# Reading a Nanobody Interface, Substitution by Substitution

The target is a nucleoside 2-deoxyribosyltransferase from Candidatus Paceibacterota, possibly one domain of it.

Target sequence: MKAFFTGSPRALKDYTAEHQQIYEAISRCGFTHLSDLVIKADPVAFYEKTNDEVFCHYKDTIECLKKADVLIAEISFHSLSMGYLVEKALGMNKPVIVLHQKNLTPFFFTGIENERLQIVAYDQSNVFEVVKNSLEYALTKQDVRFDFFVSSKISQFLDLVARVKKVPRSVYLRTLIERDMQTPEMKELIEANN

Starting nanobody, with residues numbered sequentially along the chain, as in the target: QVQLQESGGGSVQPGGSLTLSCAASGYTISDAVMGWFRQAPGKENEGVAAIFSSGGTTTYADSVKGRFTISRDNAKDTVYLRMNSLKPEDTAIYYCASFSYDEDEEIFKDYWGQGTQVTVSS

Structure prediction before any mutation:
């Protein structure tokens, strides 16, 4: 599972210890980081970069979003850029976790009604448990839409099974695939290509 | 030259209404997150409302929820803030802001207006 952890540029200087705690918590939950910029960036050097360098940073951000299984954003102050990234990630059907310090509610996100979006307060005493619980919940919401053509014979069979077994066609298909994923052969394949 | 230009500010009595407009020139707002921010004398800049590009989702600060309405007209590249039931604590300079990514030019666009004064006098 790949995680993209980011934060607003203004917060990088003020919340370095919190960012390191969140970064480590994500790793301890078994996620691979797509970027370490949030814990290695020099805030002064970042703001002194040319416009081209700043644009390259944001361009890499879009590529990280595309590769991510989950977006984690630490947001402590009003930021349209973070609002844009959250909206973009949700538009890609990515789970999103917005972390904020207990007294700094990020109002930009409170009006978004999306089951893939979590807005969660944290402090130094609970950051690991907050991150762990949020990531566990996020994994339940990463379902994706998949479409393909089937023969009329397959379609008729799916209709029959759905009627007789009293399950939606999609549930029946998911169950078949999930069962195959649990076979020793497929488990071995998955482990070897991790 | 990109410009965000606010208008519609002014003085109003408590309980009154104003509508702010933000017209973009040299810039198409259809894919942008648009927002309104305000700064009262001696206070930090705070977010007021935002409107997202997809589906027109809107968000509001708790202090203005139910009183203010943000909207957008992408054909006119204009964002509005309708402010009802105004209170003295709403007195501030109001700023329009925009953030987007241009996929063709592969750049982020982060723009701010110059601000418009709103005064609610008791």
């Amino acid at each position: 599972m790949k995680a993209f952890f980011t934060g607003s540029p203004r917060a990088l200087k003020d919340y370095t210890a919190e960012h390191q705690q969140i970064y480590e918590a994500i790793s301890r939950c078994g996620f691979t980081h797509l970027s370490d910029l949030v814990i290695k960036a020099d805030p002064v050097a970042f703001y002194e970069k040319t416009n081209d360098e700043v644009f390259c940073h944001y361009k890499d951000t879009i590529e990280c979003l595309k590769k991510a299984d989950v977006l984690i954003a630490e947001i402590s102050f009003h930021s349209l850029s973070m609002g844009y990234l959250v909206e973009k990630a949700l538009g890609m059907n990515k789970p999103v976790i917005v972390l904020h310090q207990k007294n700094l509610t990020p109002f930009f996100f409170t009006g978004i009604e999306n089951e893939r979006l979590q807005i969660v307060a944290y402090d130094q005493s609970n950051v690991f448990e907050v991150v762990k619980n949020s990531l566990e919940y996020a994994l339940t919401k990463q379902d994706v839409r998949f479409d393909f053509f089937v023969s009329s014979k397959i379609s008729q069979f799916l209709d029959l099974v759905a009627r007789v077994k009293k399950v939606p066609r999609s549930v029946y298909l998911r169950t078949l695939i999930e069962r195959d994923m649990q076979t020793p052969e497929m488990k071995e394949l998955i482990e070897a290509n991790n | 030259q990109v410009q965000l230009q606010e208008s519609g500010g002014g003085s109003v009595q408590p309980g009154g209404s104003l509508t702010l407009s933000c017209a973009a020139s040299g810039y198409t707002i259809s894919d942008a997150v648009m927002g309104w921010f305000r700064q009262a004398p001696g206070k930090e800049n705070e977010g007021v409302a935002a409107i997202f590009s997809s589906g027109g989702t809107t968000t509001y600060a708790d202090s203005v929820k139910g009183r203010f309405t943000i909207s957008r007209d992408n054909a006119k590249d204009t964002v509005y803030l309708r402010m009802n039931s105004l209170k003295p604590e709403d007195t501030a300079i109001y700023y329009c802001a925009s953030f987007s990514y241009d996929e063709d030019e592969e750049i982020f666009k982060d723009y701010w207006g110059q601000g418009t004064q709103v005064t609610v006098s008791s």

Structures and effects alike are computed, the effects by comparing how a structure prediction model rates each interface; none is measured.

## CDR3 position 101, CDR2 position 59 and the start of CDR3

Step 1 makes one substitution in CDR3 of the starting design, Y101→R. It is predicted to be neutral, so the starting design remains the running best. Y101 packs against the target's I62 and Y84. R101 has no lasting contact with the target, and the neighboring binder residue E106 loses its salt bridge with the target's K59. The binder's F108 also shifts, giving up I62 and gaining F55. On paper this looks like a net loss of contacts, so they don't explain the neutral result. They do suggest that, in this design, little depends on the tyrosine.

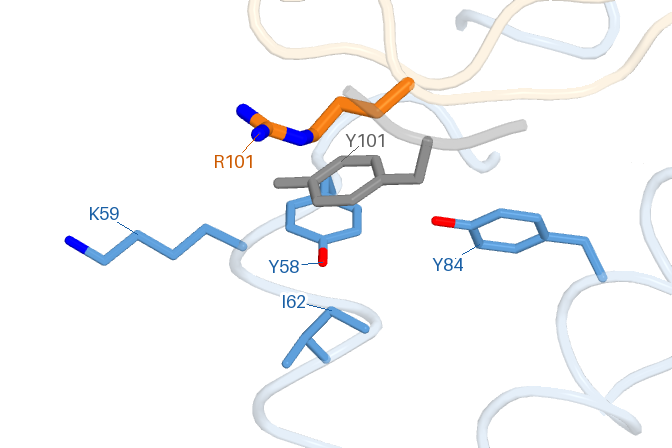
Close-up of Y101→R, with the old side chain gray, the new one orange and target residues Y58, K59, I62 and Y84 blue. In every panel, a dashed line is a polar contact in that particular model; the description keeps to bonds found in a majority of the models.

Step 2 turns to CDR2 with T59→R, and the substitution comes out behind in the prediction. The starting design is still the one to beat. T59 is a small residue with two roles: its side chain hydrogen-bonds to the backbone of the target's F108, and it packs on F108 and G111. The model can't place R59 with any confidence, so its new contacts can't be read. A likely reason for the loss is size, since arginine is much bulkier than the threonine that fits here.

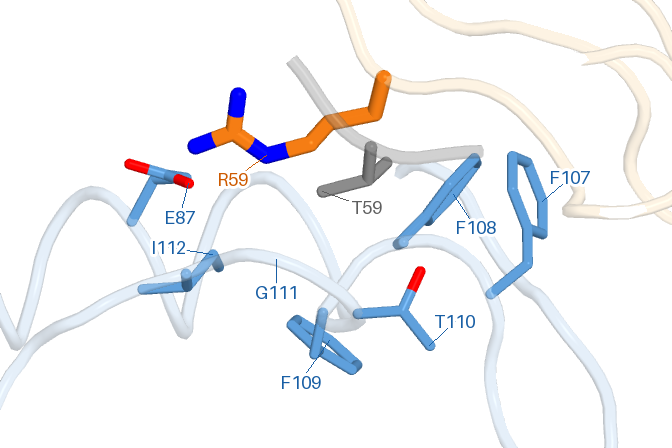
Close-up of T59→R, with target residues E87, F107, F108, F109, T110, G111 and I112.

Step 3 is A97→V, at the start of CDR3. Predicted affinity is lower, and the running best is unchanged. A97 only grazes the target's L80, so there is little direct contact to lose. Valine is just slightly larger and equally nonpolar, but its position in the model is uncertain. The contacts don't account for the drop; crowding from the added bulk is one possibility.

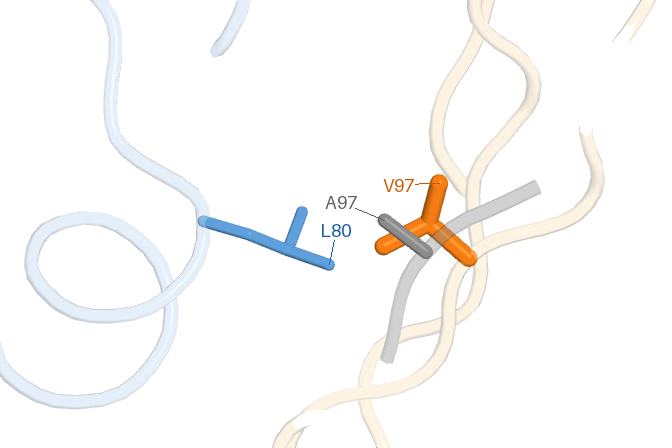
Close-up of A97→V, with target residue L80.

## CDR2 and CDR3 changed together

Step 4 pairs T58→L in CDR2 with E103→D in CDR3. The pair is predicted to be deleterious and is not carried forward. T58 has only a marginal contact with the target's G111, whereas E103 forms a salt bridge with the target's K88. Aspartate keeps the negative charge but is shorter, which may weaken its reach toward the lysine. Neither new side chain is placed reliably, and the two substitutions are not separated, so the loss can't be assigned to one of them.

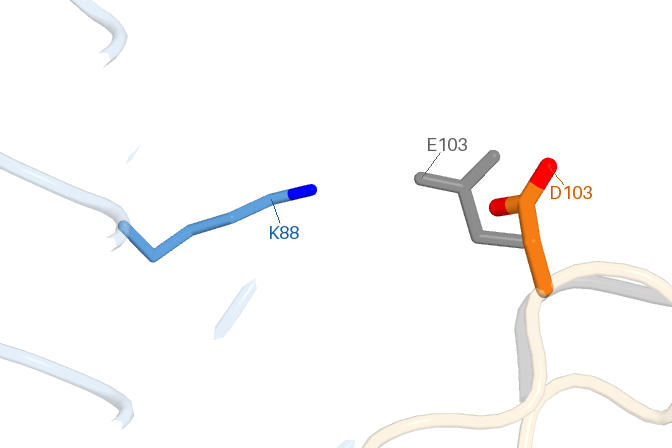
Close-up of E103→D, with target residue K88.

Step 5 combines two CDR3 substitutions, F99→L and I107→V. The prediction shows a large loss, and the starting design stays in place. F99 packs on the target's L80, S81 and Y84, while I107 packs on its F55. Both replacements are nonpolar but smaller, and leucine also lacks the aromatic ring. Less surface to bury is a reasonable explanation, although the model is unsure where either new side chain sits and the pair can't be split.

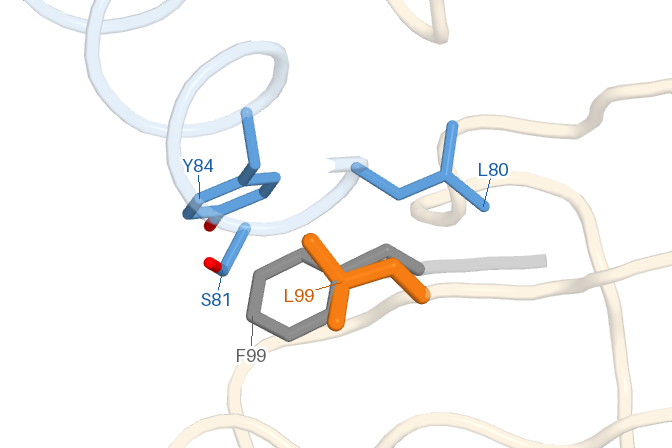
Close-up of F99→L, with target residues L80, S81 and Y84.

Step 6 tries F52→L in CDR2 together with I107→L in CDR3. This pair also falls behind in the prediction, by a plain margin, and the running best holds. F52 packs on the target's G83, E87 and I112. Leucine is nonpolar too, but smaller and not aromatic, so it probably fills that space less well. I107→L barely changes size or polarity, yet it could still contribute. Neither leucine has a dependable position.

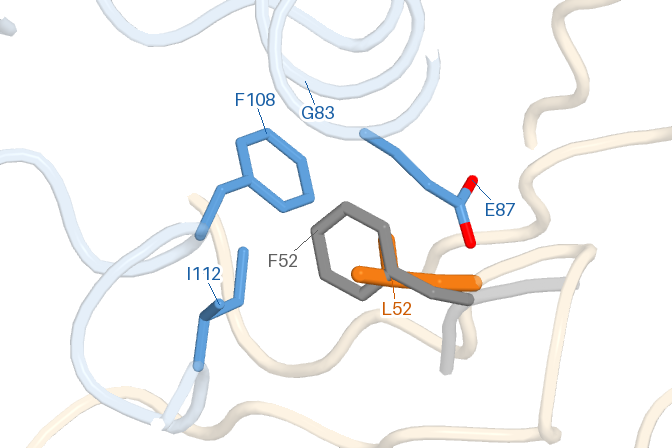
Close-up of F52→L, with target residues G83, E87, F108 and I112.

Step 7 joins G35→I in CDR1 with S54→K in CDR2. Predicted affinity is much lower, and neither substitution is kept. G35 lies close to the target's L80 but hardly contacts it. S54 hydrogen-bonds to the target's E87 through both its backbone and its side chain. Isoleucine adds considerable bulk where there was no side chain, which may be hard to accommodate. Lysine at least carries a charge opposite to that of E87. The model gives no trustworthy position for either, so the source of the loss stays open.

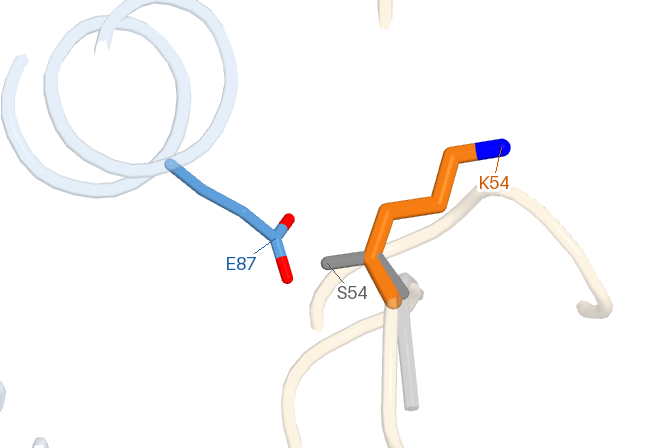
Close-up of S54→K, with target residue E87.

## CDR2 position 50 and the base of CDR3

Step 8 is a single CDR2 substitution, A50→V. It comes out ahead in the prediction, and the design carrying V50 becomes the running best. A50 packs on the target's F108. V50 keeps that contact and adds packing on L80. The chemistry is simple: a somewhat larger nonpolar side chain can cover more of a nonpolar surface, which probably accounts for the gain.

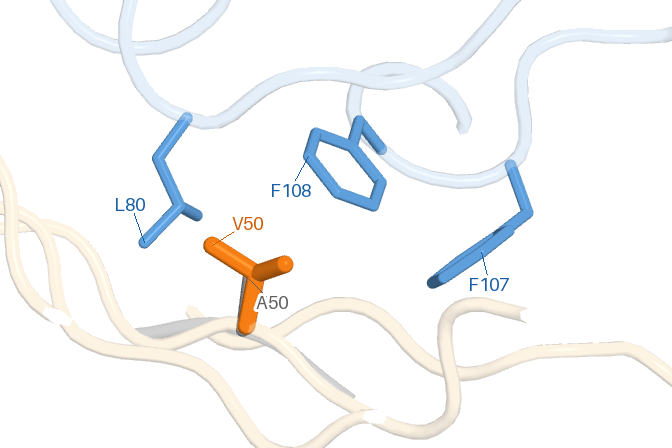
Close-up of A50→V, with target residues L80, F107 and F108.

Step 9 builds on the V50 design with S98→R in CDR3. The result is a large predicted loss, so V50 alone is carried on. S98 has only slight contact with the target's L80. Arginine is long and charged, and the model finds no convincing place for it. The likely problem is a bulky charge put beside a nonpolar residue. A position with little contact of its own can evidently still be sensitive.

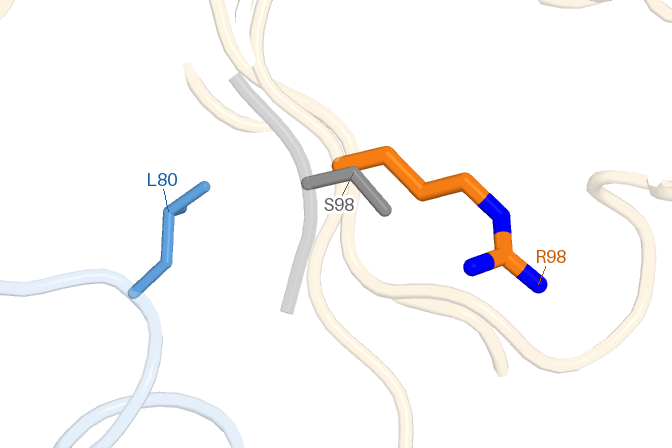
Close-up of S98→R, with target residue L80.

## The aromatic residues of CDR3 and CDR2

Step 10 returns to F99→L, now alongside F108→M, also in CDR3. The two together are predicted to be strongly deleterious, and the V50 design remains the running best. F99 packs on the target's L80, S81 and Y84; F108, in this design, packs on Y58. Both substitutions replace an aromatic ring with a flexible nonpolar chain, and neither new residue is positioned clearly. Loss of aromatic packing is a plausible cause, but the pair doesn't show which ring matters more.

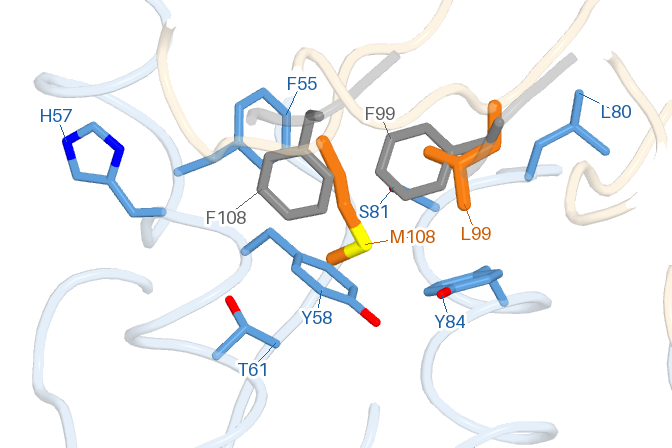
Close-up of F108→M and F99→L, with target residues F55, H57, Y58, T61, L80, S81 and Y84.

Step 11 pairs F52→H in CDR2 with Y101→I in CDR3. Again the design ends up far behind in the prediction and is dropped. F52 now packs on the target's G83, E87, F109 and I112, and Y101 packs on Y84. Histidine is aromatic but smaller and more polar than phenylalanine, so it may suit the nonpolar part of this site less well. Y101 tolerated arginine in step 1, which hints that F52→H matters more here, but isoleucine was never tested alone. Both new side chains are poorly resolved in the model.

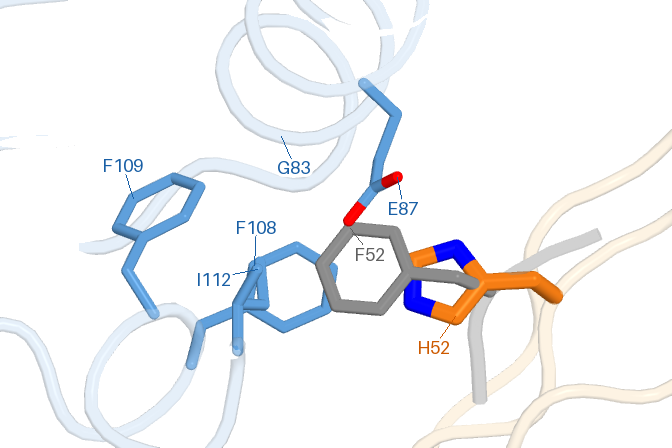
Close-up of F52→H, with target residues G83, E87, F108, F109 and I112.

Step 12 combines T58→D in CDR2 with F108→S in CDR3. This pair is predicted to be beneficial, and the running best now carries V50, D58 and S108. D58 makes no lasting contact with the target. S108 gives up F108's packing on the target's Y58 and packs on F55 instead. Other binder residues gain: Y101 adds packing on K59 and a backbone hydrogen bond to Y84, and E103 adds a salt bridge with K66. One reading is that a smaller residue at 108 lets its neighbors settle closer, but the two substitutions are not tested apart.

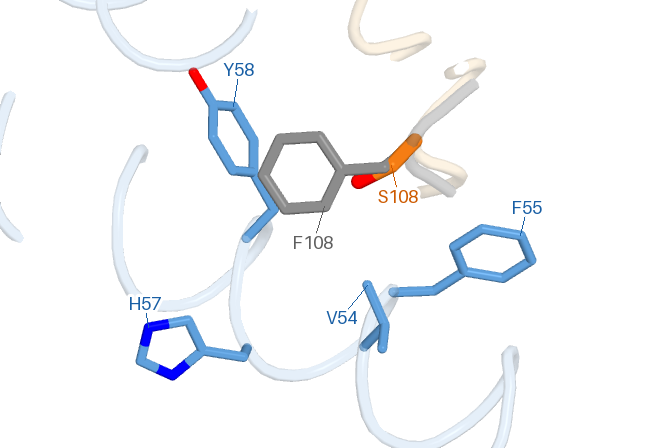
Close-up of F108→S, with target residues V54, F55, H57 and Y58.

## The CDR2 serines and their neighbors

Step 13 is S53→G in CDR2. The prediction calls it neutral, and S53 stays. Both the backbone and the side chain of S53 hydrogen-bond to the target's E87. Glycine has no side chain to do so, and G53 keeps only a faint contact with E87. The neighboring S54 changes as well, losing its side-chain hydrogen bond to E87 but packing on it. That packing may offset part of the loss.

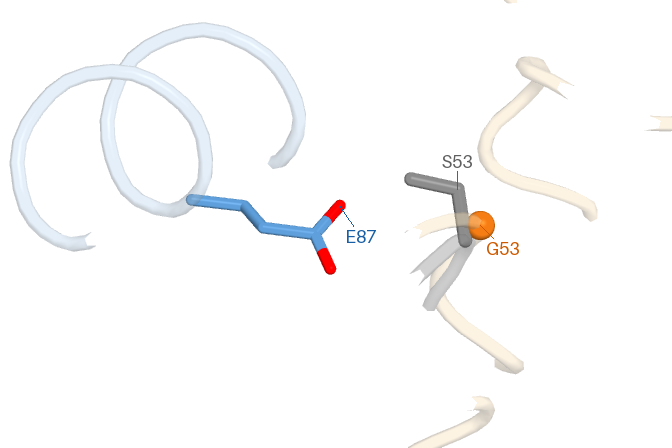
Close-up of S53→G, with target residue E87.

Step 14 makes two CDR2 substitutions, F52→S and T59→F. The predicted loss is large, and the running best is unchanged. F52→S swaps a large aromatic for a small polar residue, likely giving up packing on the target's G83, E87, F109 and I112. T59→F removes the hydroxyl group that hydrogen-bonds to the backbone of F108, and adds bulk. Either could do harm; the model places neither replacement securely, and the pair doesn't separate them.

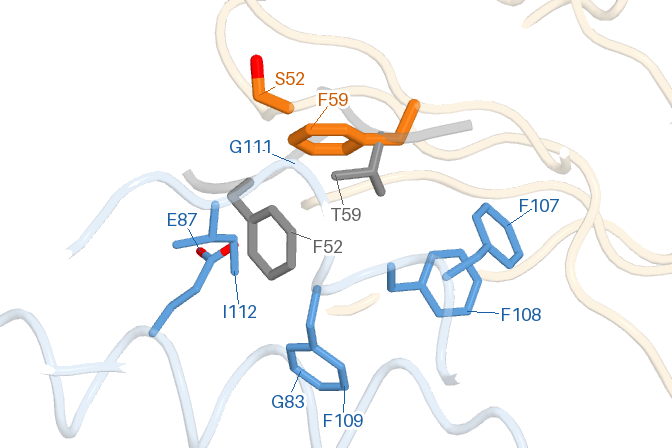
Close-up of T59→F and F52→S, with target residues G83, E87, F107, F108, F109, G111 and I112.

Step 15 is S54→R, again in CDR2. It makes no real difference in the prediction, so S54 is retained. R54 keeps the backbone hydrogen bond to the target's E87 and packs on that residue, while its side chain hydrogen-bonds to the backbone of L90. The serine's side-chain bond to E87 is gone. New contacts seem to balance the lost one, and arginine's positive charge suits a glutamate neighbor.

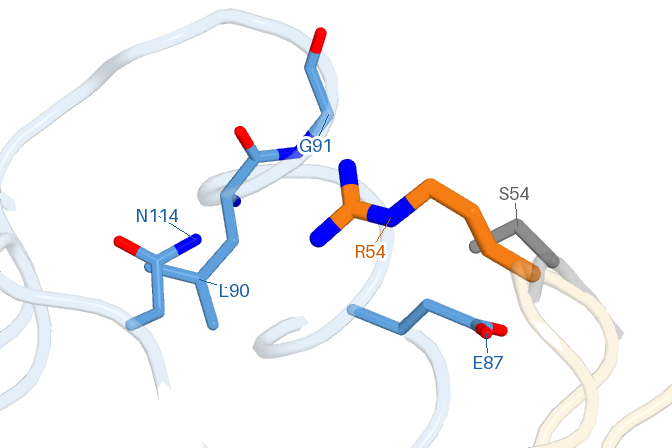
Close-up of S54→R, with target residues E87, L90, G91 and N114.

## The whole interface

The overall best is the design from step 12, with A50→V, T58→D and F108→S. It is predicted to be far better than the starting design, though the model is only moderately confident in its interface.

Best design: QVQLQESGGGSVQPGGSLTLSCAASGYTISDAVMGWFRQAPGKENEGVAVIFSSGGTDTYADSVKGRFTISRDNAKDTVYLRMNSLKPEDTAIYYCASFSYDEDEEISKDYWGQGTQVTVSS

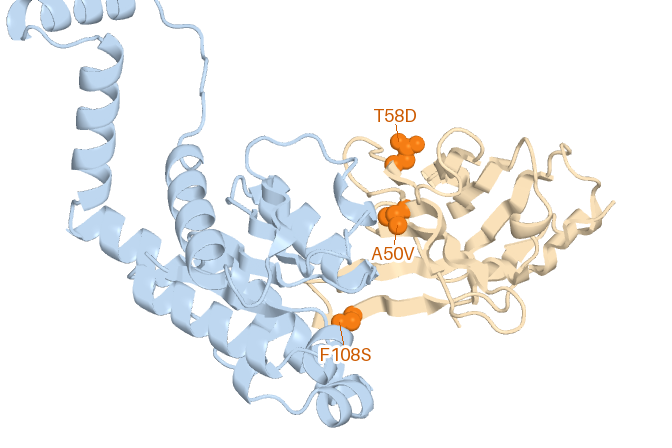
The whole complex, target pale blue and binder pale orange, with the side chains that differ from the starting design as orange spheres.

## What this target wants from a binder

The predictions favor a nonpolar core. At position 50, valine beats alanine, covering the target's L80 and F108. Positions 52 and 99 appear to want phenylalanine: every replacement tried there loses, though always as part of a pair. I107, packed on F55, is best kept for the same reason, with the same doubt.

Position 59 favors threonine, small and able to hydrogen-bond to the backbone of F108. Arginine alone loses there, and phenylalanine loses in a pair. Around the target's lysines K59, K66 and K88, acidic residues E103 and E106 fit by charge. Shortening E103 to aspartate belongs to a losing pair, so glutamate is the safer choice.

Some positions are more forgiving. S53 accepts glycine, S54 accepts arginine, and Y101 accepted arginine in the starting design, though in the best design the tyrosine makes more contacts. At 108, serine belongs to a winning pair and methionine to a losing one, so a large side chain doesn't seem to be required.

What to avoid is extra bulk or charge near L80 at the base of CDR3: A97→V and S98→R both lose, despite the slight contacts of the original residues. G35→I may belong with them, but it was tested only alongside S54→K.